Side-chain replacements in a minibinder against a bacterial PIN domain

The starting design was a 63-residue minibinder that lay against a bacterial PIN domain-containing protein, meeting it mainly through its first helix and third strand. All structures and effects on binding described here were estimated by computation, and none was tested experimentally.

Target sequence: MKLLLDTHTFLWWTGASERLSERVDSLLADPSNELILSVARVWEMQIKLQLGKLNLELPLRELIETQQQTNNMQLLPIQVTHVWALENLPIAHKDPFDRILIAQATVEQHPLLSIDAIFDAYPVNRVW

Starting binder: QIPIFLASSNSLEAIKEVAEKGRAYYRRLIKEGKAGKKRDEKSFILKYVNVKTGKIITNRVRR

Modelled complex:
């Protein structure tokens, strides 16, 4: 399966995997599954680092590149088809990083691995 | 009893090499009947030190 990682899922996989659910832990550990991280989440993390609202033991670039090299994690770029899909999203959620992630999960039809139940308000397959 | 591997640099190539050494190590432990616990069946904890920084890095790696 192609698994789309939320920010907390990615960070806990890399450094605090005991915080993952048993289901998510098993899915991420299975090398037959593709790990996919949205560039929108990378952008959000970069903003939080610059604001001092996120702290990492490695620079973010090294953390990402290490996962690409050791676990074959893929980055999902923002494509215009993801942007057009925003037209179909209800405006109940104002966070643009969450909205584009929902659009990507919908267009690409990937399970979204996220603890955040807010995604259940949308036509995404949230897994936890 | 997690071994700590030595990475010659913080380059992606050096980290990739250490990851392959970790896979080979755990593959041998499984073959010898010394590993293969349920949580370790598909992944393992890789610990390595970067010689330039001396910092121990912990990463979970899929086998």

On the binder's first helix, L12 rested against target E65 and Q69, A19 met target T70, and R23 hydrogen-bonded to the T70 backbone. From the second helix, K42 formed a salt bridge with target D30. Along the third strand, I57 lay against target L58, N59 hydrogen-bonded to target Q67 and T70, and R60 paired with target D25. Binder R62 reached among target W13, A29, P31 and L35. Each mutant was built from, and compared with, the best design up to that point, called the reference.

The first mutant combined L12I and R62Q, and the predicted effect on binding was negative. Binder R62 had hydrogen-bonded to the backbone of target D30, N33 and N71, which a shorter, neutral glutamine would struggle to reproduce. Isoleucine also brought a branch closer to the helix backbone. The mutant could not be placed reliably on the target, and either replacement may have been responsible.

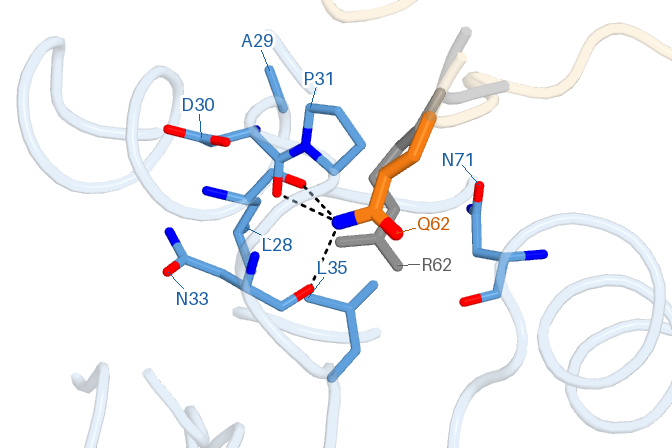
R62Q is shown with target L28, A29, D30, P31, N33, L35 and N71; in the close-ups, old side chains are gray, new ones orange and target residues blue. These views use one predicted model apiece and draw its polar contacts as dashes; a bond that most other predictions lack is treated as absent in the text.

In the K16S and R60Y mutant, the modelled bond with the target was weaker than in the reference. Binder K16 had only grazed target Q69, whereas R60 had lain against target W13 and S17 and paired with D25. Tyrosine cannot supply that positive charge, a plausible cost, but the mutant's position was uncertain and the two replacements were not separated.

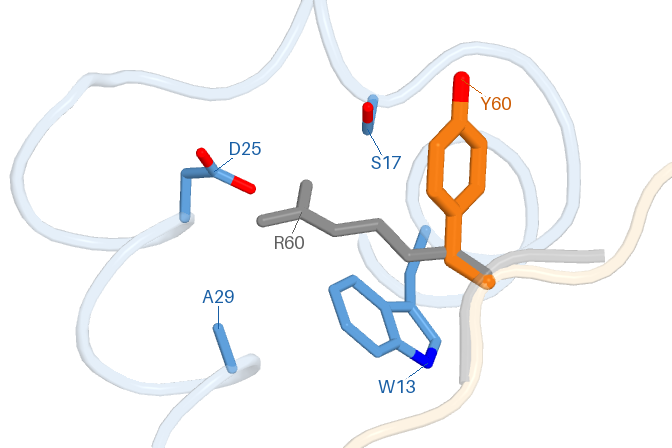
R60Y is shown with target W13, S17, D25 and A29.

After K16R and S43V, predicted binding moved neither appreciably up nor down. Binder R16 lay against target Q69 and hydrogen-bonded to it, while V43 settled against target A29, which serine had only brushed. These added contacts brought no clear gain, and the starting design remained the reference.

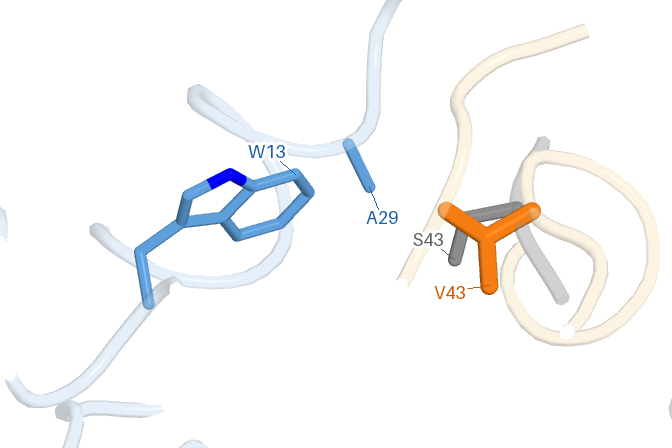
S43V is shown with target W13 and A29.

The S8K and V51T mutant was predicted to have improved binding. Both positions lay in binder loops, and neither held a steady target contact before or after. Elsewhere, binder N10 gained a hydrogen bond to target E62, Y48 met target L58, and N50 bonded to the backbone of target E57. Binder A19 lost target T70, and K42 lost A29. This suggested an indirect change in how the binder sat. Both replacements were carried into the new reference.

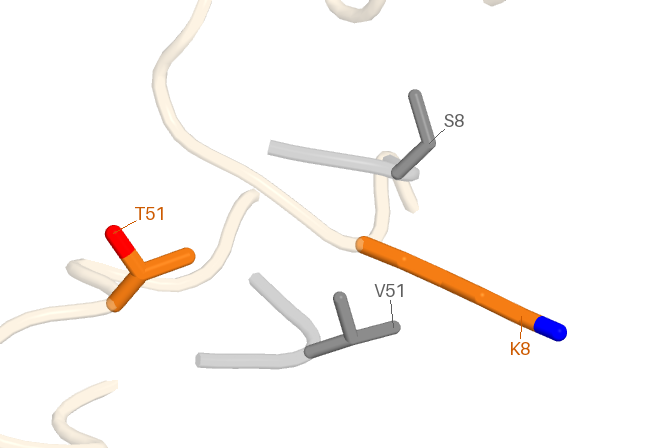
S8K and V51T are shown with the two binders superimposed and no target residue close enough to draw.

Together, L12Y and T53D had a strongly negative effect on computed binding. Binder L12 had rested against target E65 and Q69, and loop residue T53 had hydrogen-bonded to target E57. Tyrosine may have been too bulky, and aspartate would put a negative charge near a glutamate. With no dependable structure for the complex, both explanations remained conjecture.

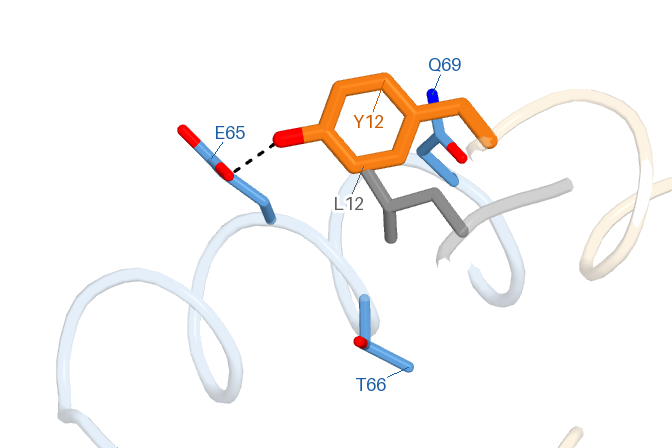
L12Y is shown with target E65, T66 and Q69.

With N59M alone, the predicted bond with the target was stronger than in the reference. Asparagine at this strand position had hydrogen-bonded to target Q67 and T70, whereas methionine lay against target T66 and T70. Threonine carries a methyl group as well as a hydroxyl, so a flexible nonpolar side chain probably suited this patch while sparing the cost of stripping water from an amide. This mutant became the reference.

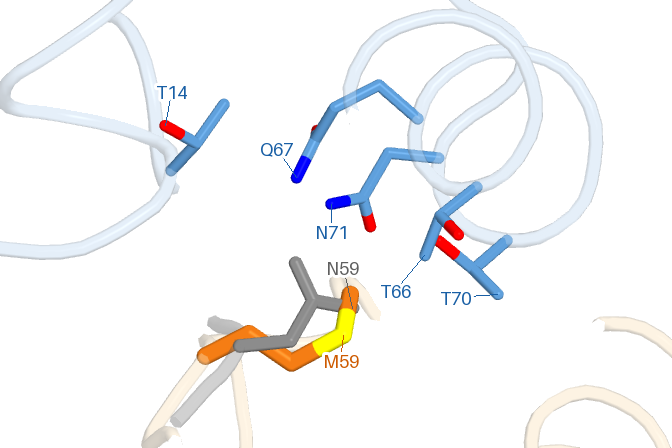
N59M is shown with target T14, T66, Q67, T70 and N71.

Following R23E and I57V, modelled binding fell steeply. Binder R23 had hydrogen-bonded to the backbone of target T70, and glutamate cannot donate such a bond to a carbonyl. Valine offered one carbon fewer where binder I57 had leaned on target E57 and L58. Either loss could have mattered, since the mutant found no well-defined placement.

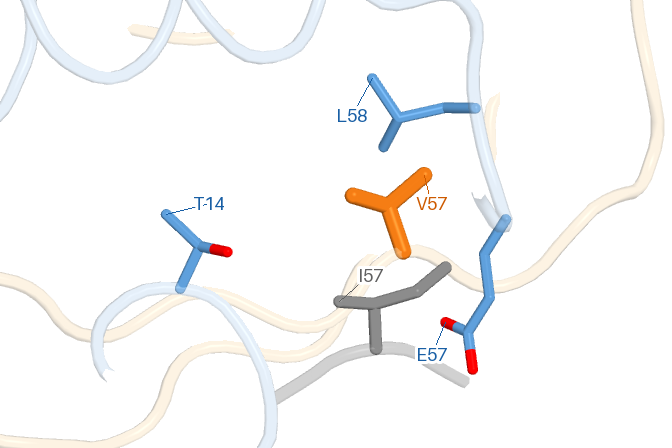
I57V is shown with target T14, E57 and L58.

The L12Q and R23N mutant was severely impaired in predicted binding. Both replacements fell on the binder's first helix, where L12 had met target Q69 and R23 had reached the T70 backbone. Glutamine made the first site polar, and asparagine was perhaps too short for the second. The modelled arrangement was too uncertain to check either idea.

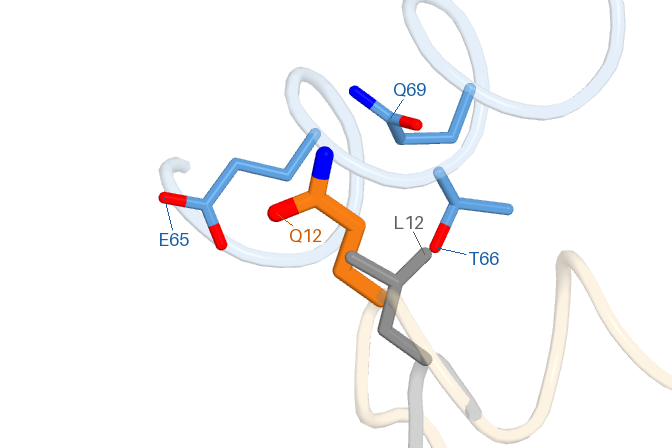
L12Q is shown with target E65, T66 and Q69, with the mutant superimposed on the reference.

The effect of T58S on computed binding was strongly negative. Binder T58, in the third strand, had made only glancing contact with target T14 and G15, and the serine mutant had no reliable placement. Threonine generally favors strands more than serine does, but the contacts did not explain so large a drop.

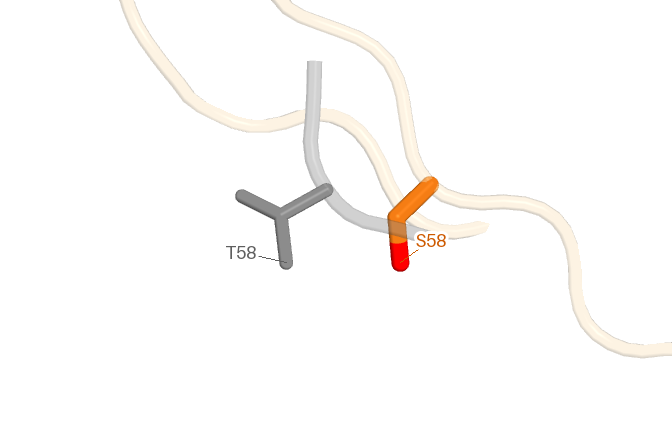
T58S is shown with no target residue close enough to draw.

In the K42R and R60E mutant, the bond with the target was predicted to be far weaker. Binder R42 preserved lysine's contacts with target D30 and P31, including the salt bridge. Binder E60 kept its contact with target W13 and its backbone bond to N71, and gained a hydrogen bond to S17, but it set a negative charge beside target D25, arginine's former partner. Binder M59 also lost target T70. Charge repulsion was the likeliest cause, although R60E was not tried alone.

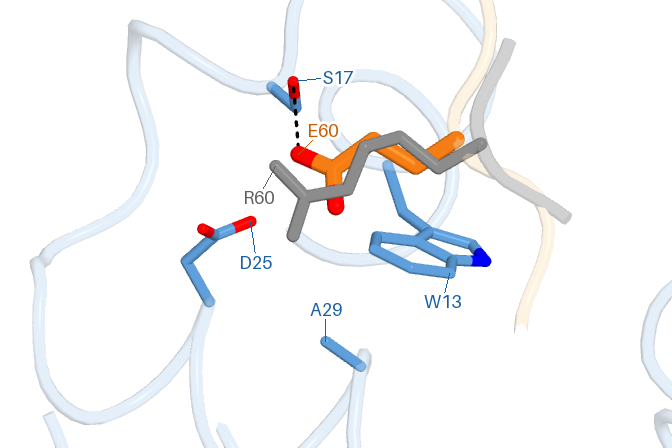
R60E is shown with target W13, S17, D25 and A29.

After N50L and K55Q, predicted binding moved sharply downward. From neighboring binder strands, N50 had hydrogen-bonded to the side chain and backbone of target E57, and K55 had formed a salt bridge with it. Leucine has no polar side-chain atoms and glutamine has no charge, so the pair probably left that glutamate poorly matched. The mutant's position on the target was unresolved.

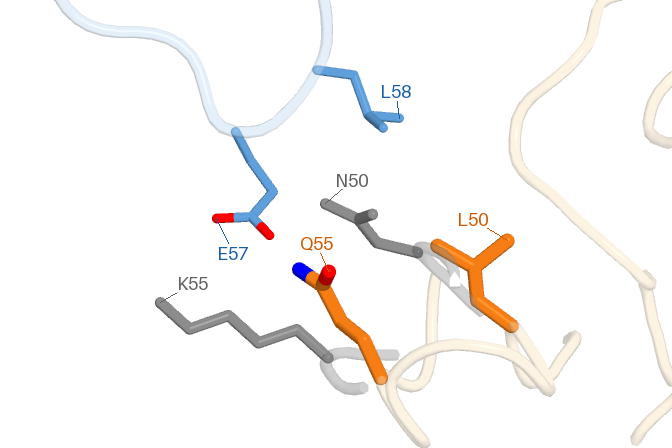
K55Q and N50L are shown with target E57 and L58, with the mutant superimposed on the reference.

Pairing I57V with R62N left modelled binding heavily impaired, and no trustworthy complex emerged. Binder R62 had lain among target W13, A29, P31, L35 and N71, bonding to the backbone of L28, D30, N33 and N71. Asparagine seemed too short for this work. However, valine again trimmed the side chain that faced target E57 and L58, so the loss could not be assigned to position 62 alone.

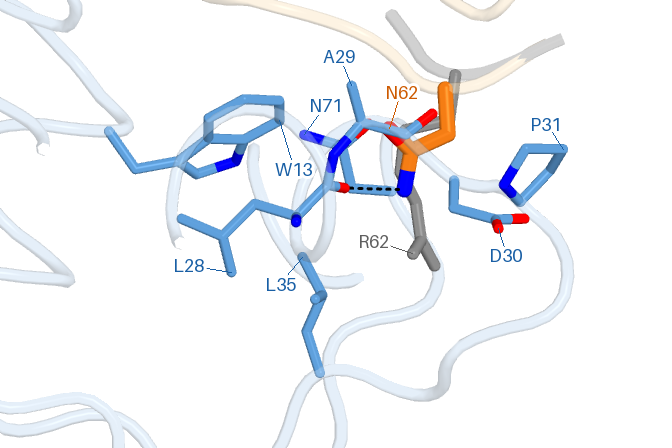
R62N is shown with target W13, L28, A29, D30, P31, L35 and N71.

When T58S was combined with R63L, the predicted effect on binding was positive. Binder S58 skimmed target T14 and G15 as threonine had, and L63 at the binder's end skimmed target P31 as arginine had. Since T58S alone had fared badly on the same reference, R63L evidently changed the result, though the contacts did not reveal how and it was never tried by itself. Both replacements entered the reference.

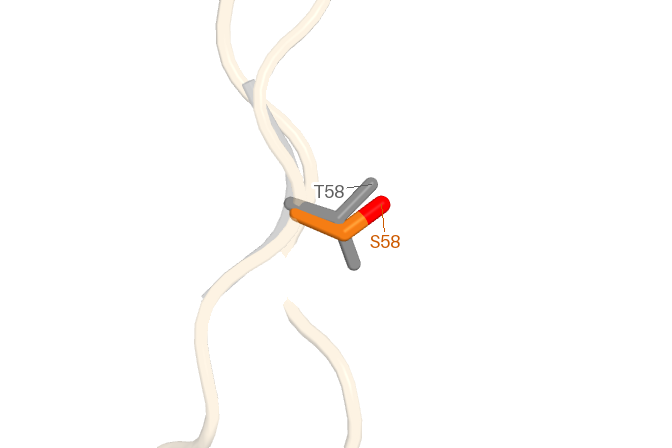
T58S is shown with no target residue near enough to be drawn.

In the K16M and M59N mutant, the computed bond with the target was weaker. Binder K16 had by now acquired a hydrogen bond to target Q69; methionine lost it while lying against Q69 and T70. Binder N59 recovered its hydrogen bonds to target Q67 and T70 but gave up methionine's nonpolar contact with T66 and T70. The result agreed with the earlier preference for M59, although K16M may have contributed.

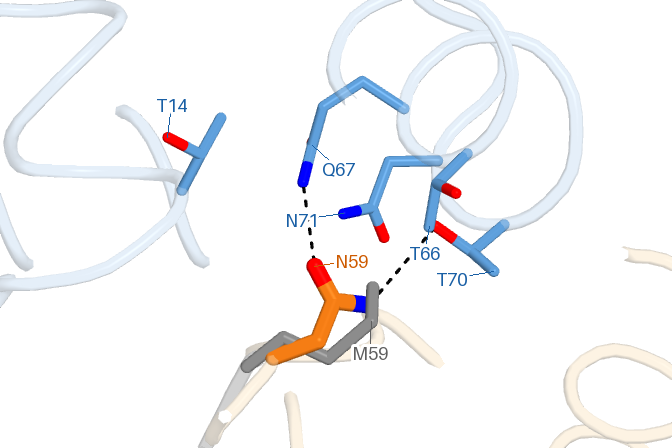
M59N is shown with target T14, T66, Q67, T70 and N71.

After I15S, predicted binding dropped a long way. Isoleucine on the binder's first helix had rested against target T66, whereas serine made no lasting target contact. Binder L12 gained target E65, but N10 lost target L58 and E62, and K16 lost its hydrogen bond to target Q69. The nonpolar bulk of I15 thus appeared to seat this part of the binder.

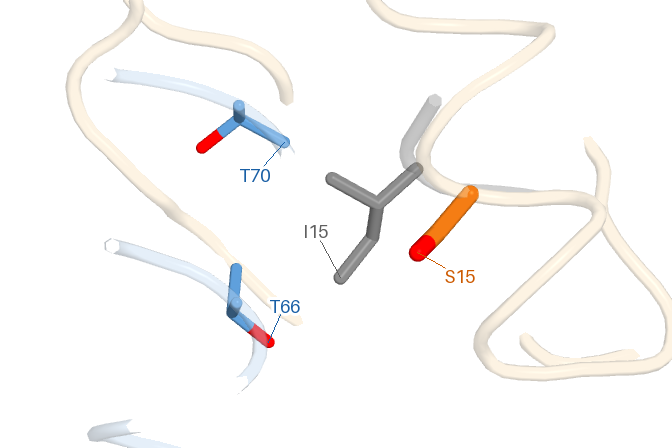
I15S is shown with target T66 and T70.

With L12Y by itself, modelled binding was greatly impaired. Tyrosine lay against target Q69 just as leucine had, and binder V61 gained contact with target T70, but binder K16 lost its hydrogen bond to Q69. The larger ring may have disturbed the seating of the helix, which would also fit the earlier mutant containing L12Y. The reference was kept.

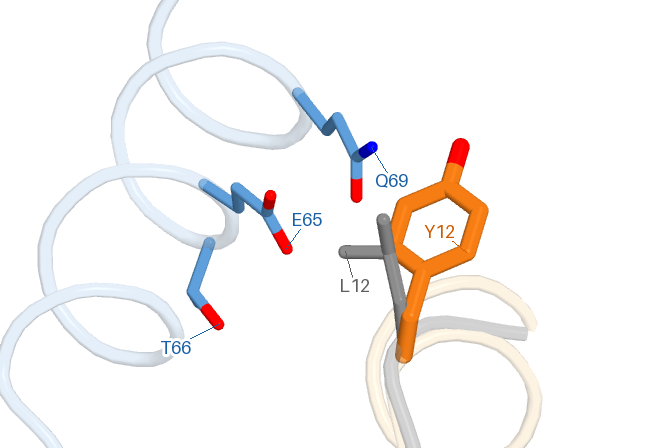
L12Y is shown with target E65, T66 and Q69.

The best design overall carried S8K, V51T, T58S, N59M and R63L. Its interface was modelled with confidence, and its predicted binding was far better than that of the starting design.

Final binder: QIPIFLAKSNSLEAIKEVAEKGRAYYRRLIKEGKAGKKRDEKSFILKYVNTKTGKIISMRVRL

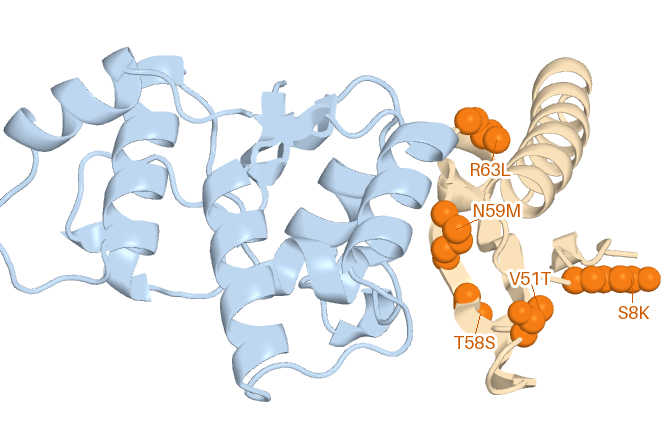
The whole final complex is shown with the target in pale blue, the binder in pale orange and side chains that differ from the start as orange spheres.

The predictions favored nonpolar side chains against the target helix bearing T66, Q69 and T70: leucine at binder position 12, isoleucine at 15 and methionine at 59. These preferences had the most direct support, from single replacements. Beside them, binder K16 and R23 supplied hydrogen bonds to target Q69 and the T70 backbone.

Elsewhere, the predictions favored positive charges and hydrogen-bond donors, although the evidence came from paired replacements or contacts alone. Binder R39 and R60 paired with target D25, K42 with D30, and K55 with E57, supported by N50 and T53. Binder N10 and Y48 covered target L58, I57 leaned on target E57, and the long arginine at 62 reached the target backbone around D30 and N33. The changes to avoid, by these estimates, were an aromatic ring at binder position 12, a small polar residue at 15, serine at 58 without leucine at 63, acidic side chains facing target D25 or E57, and probably any shortening of R23, I57 or R62.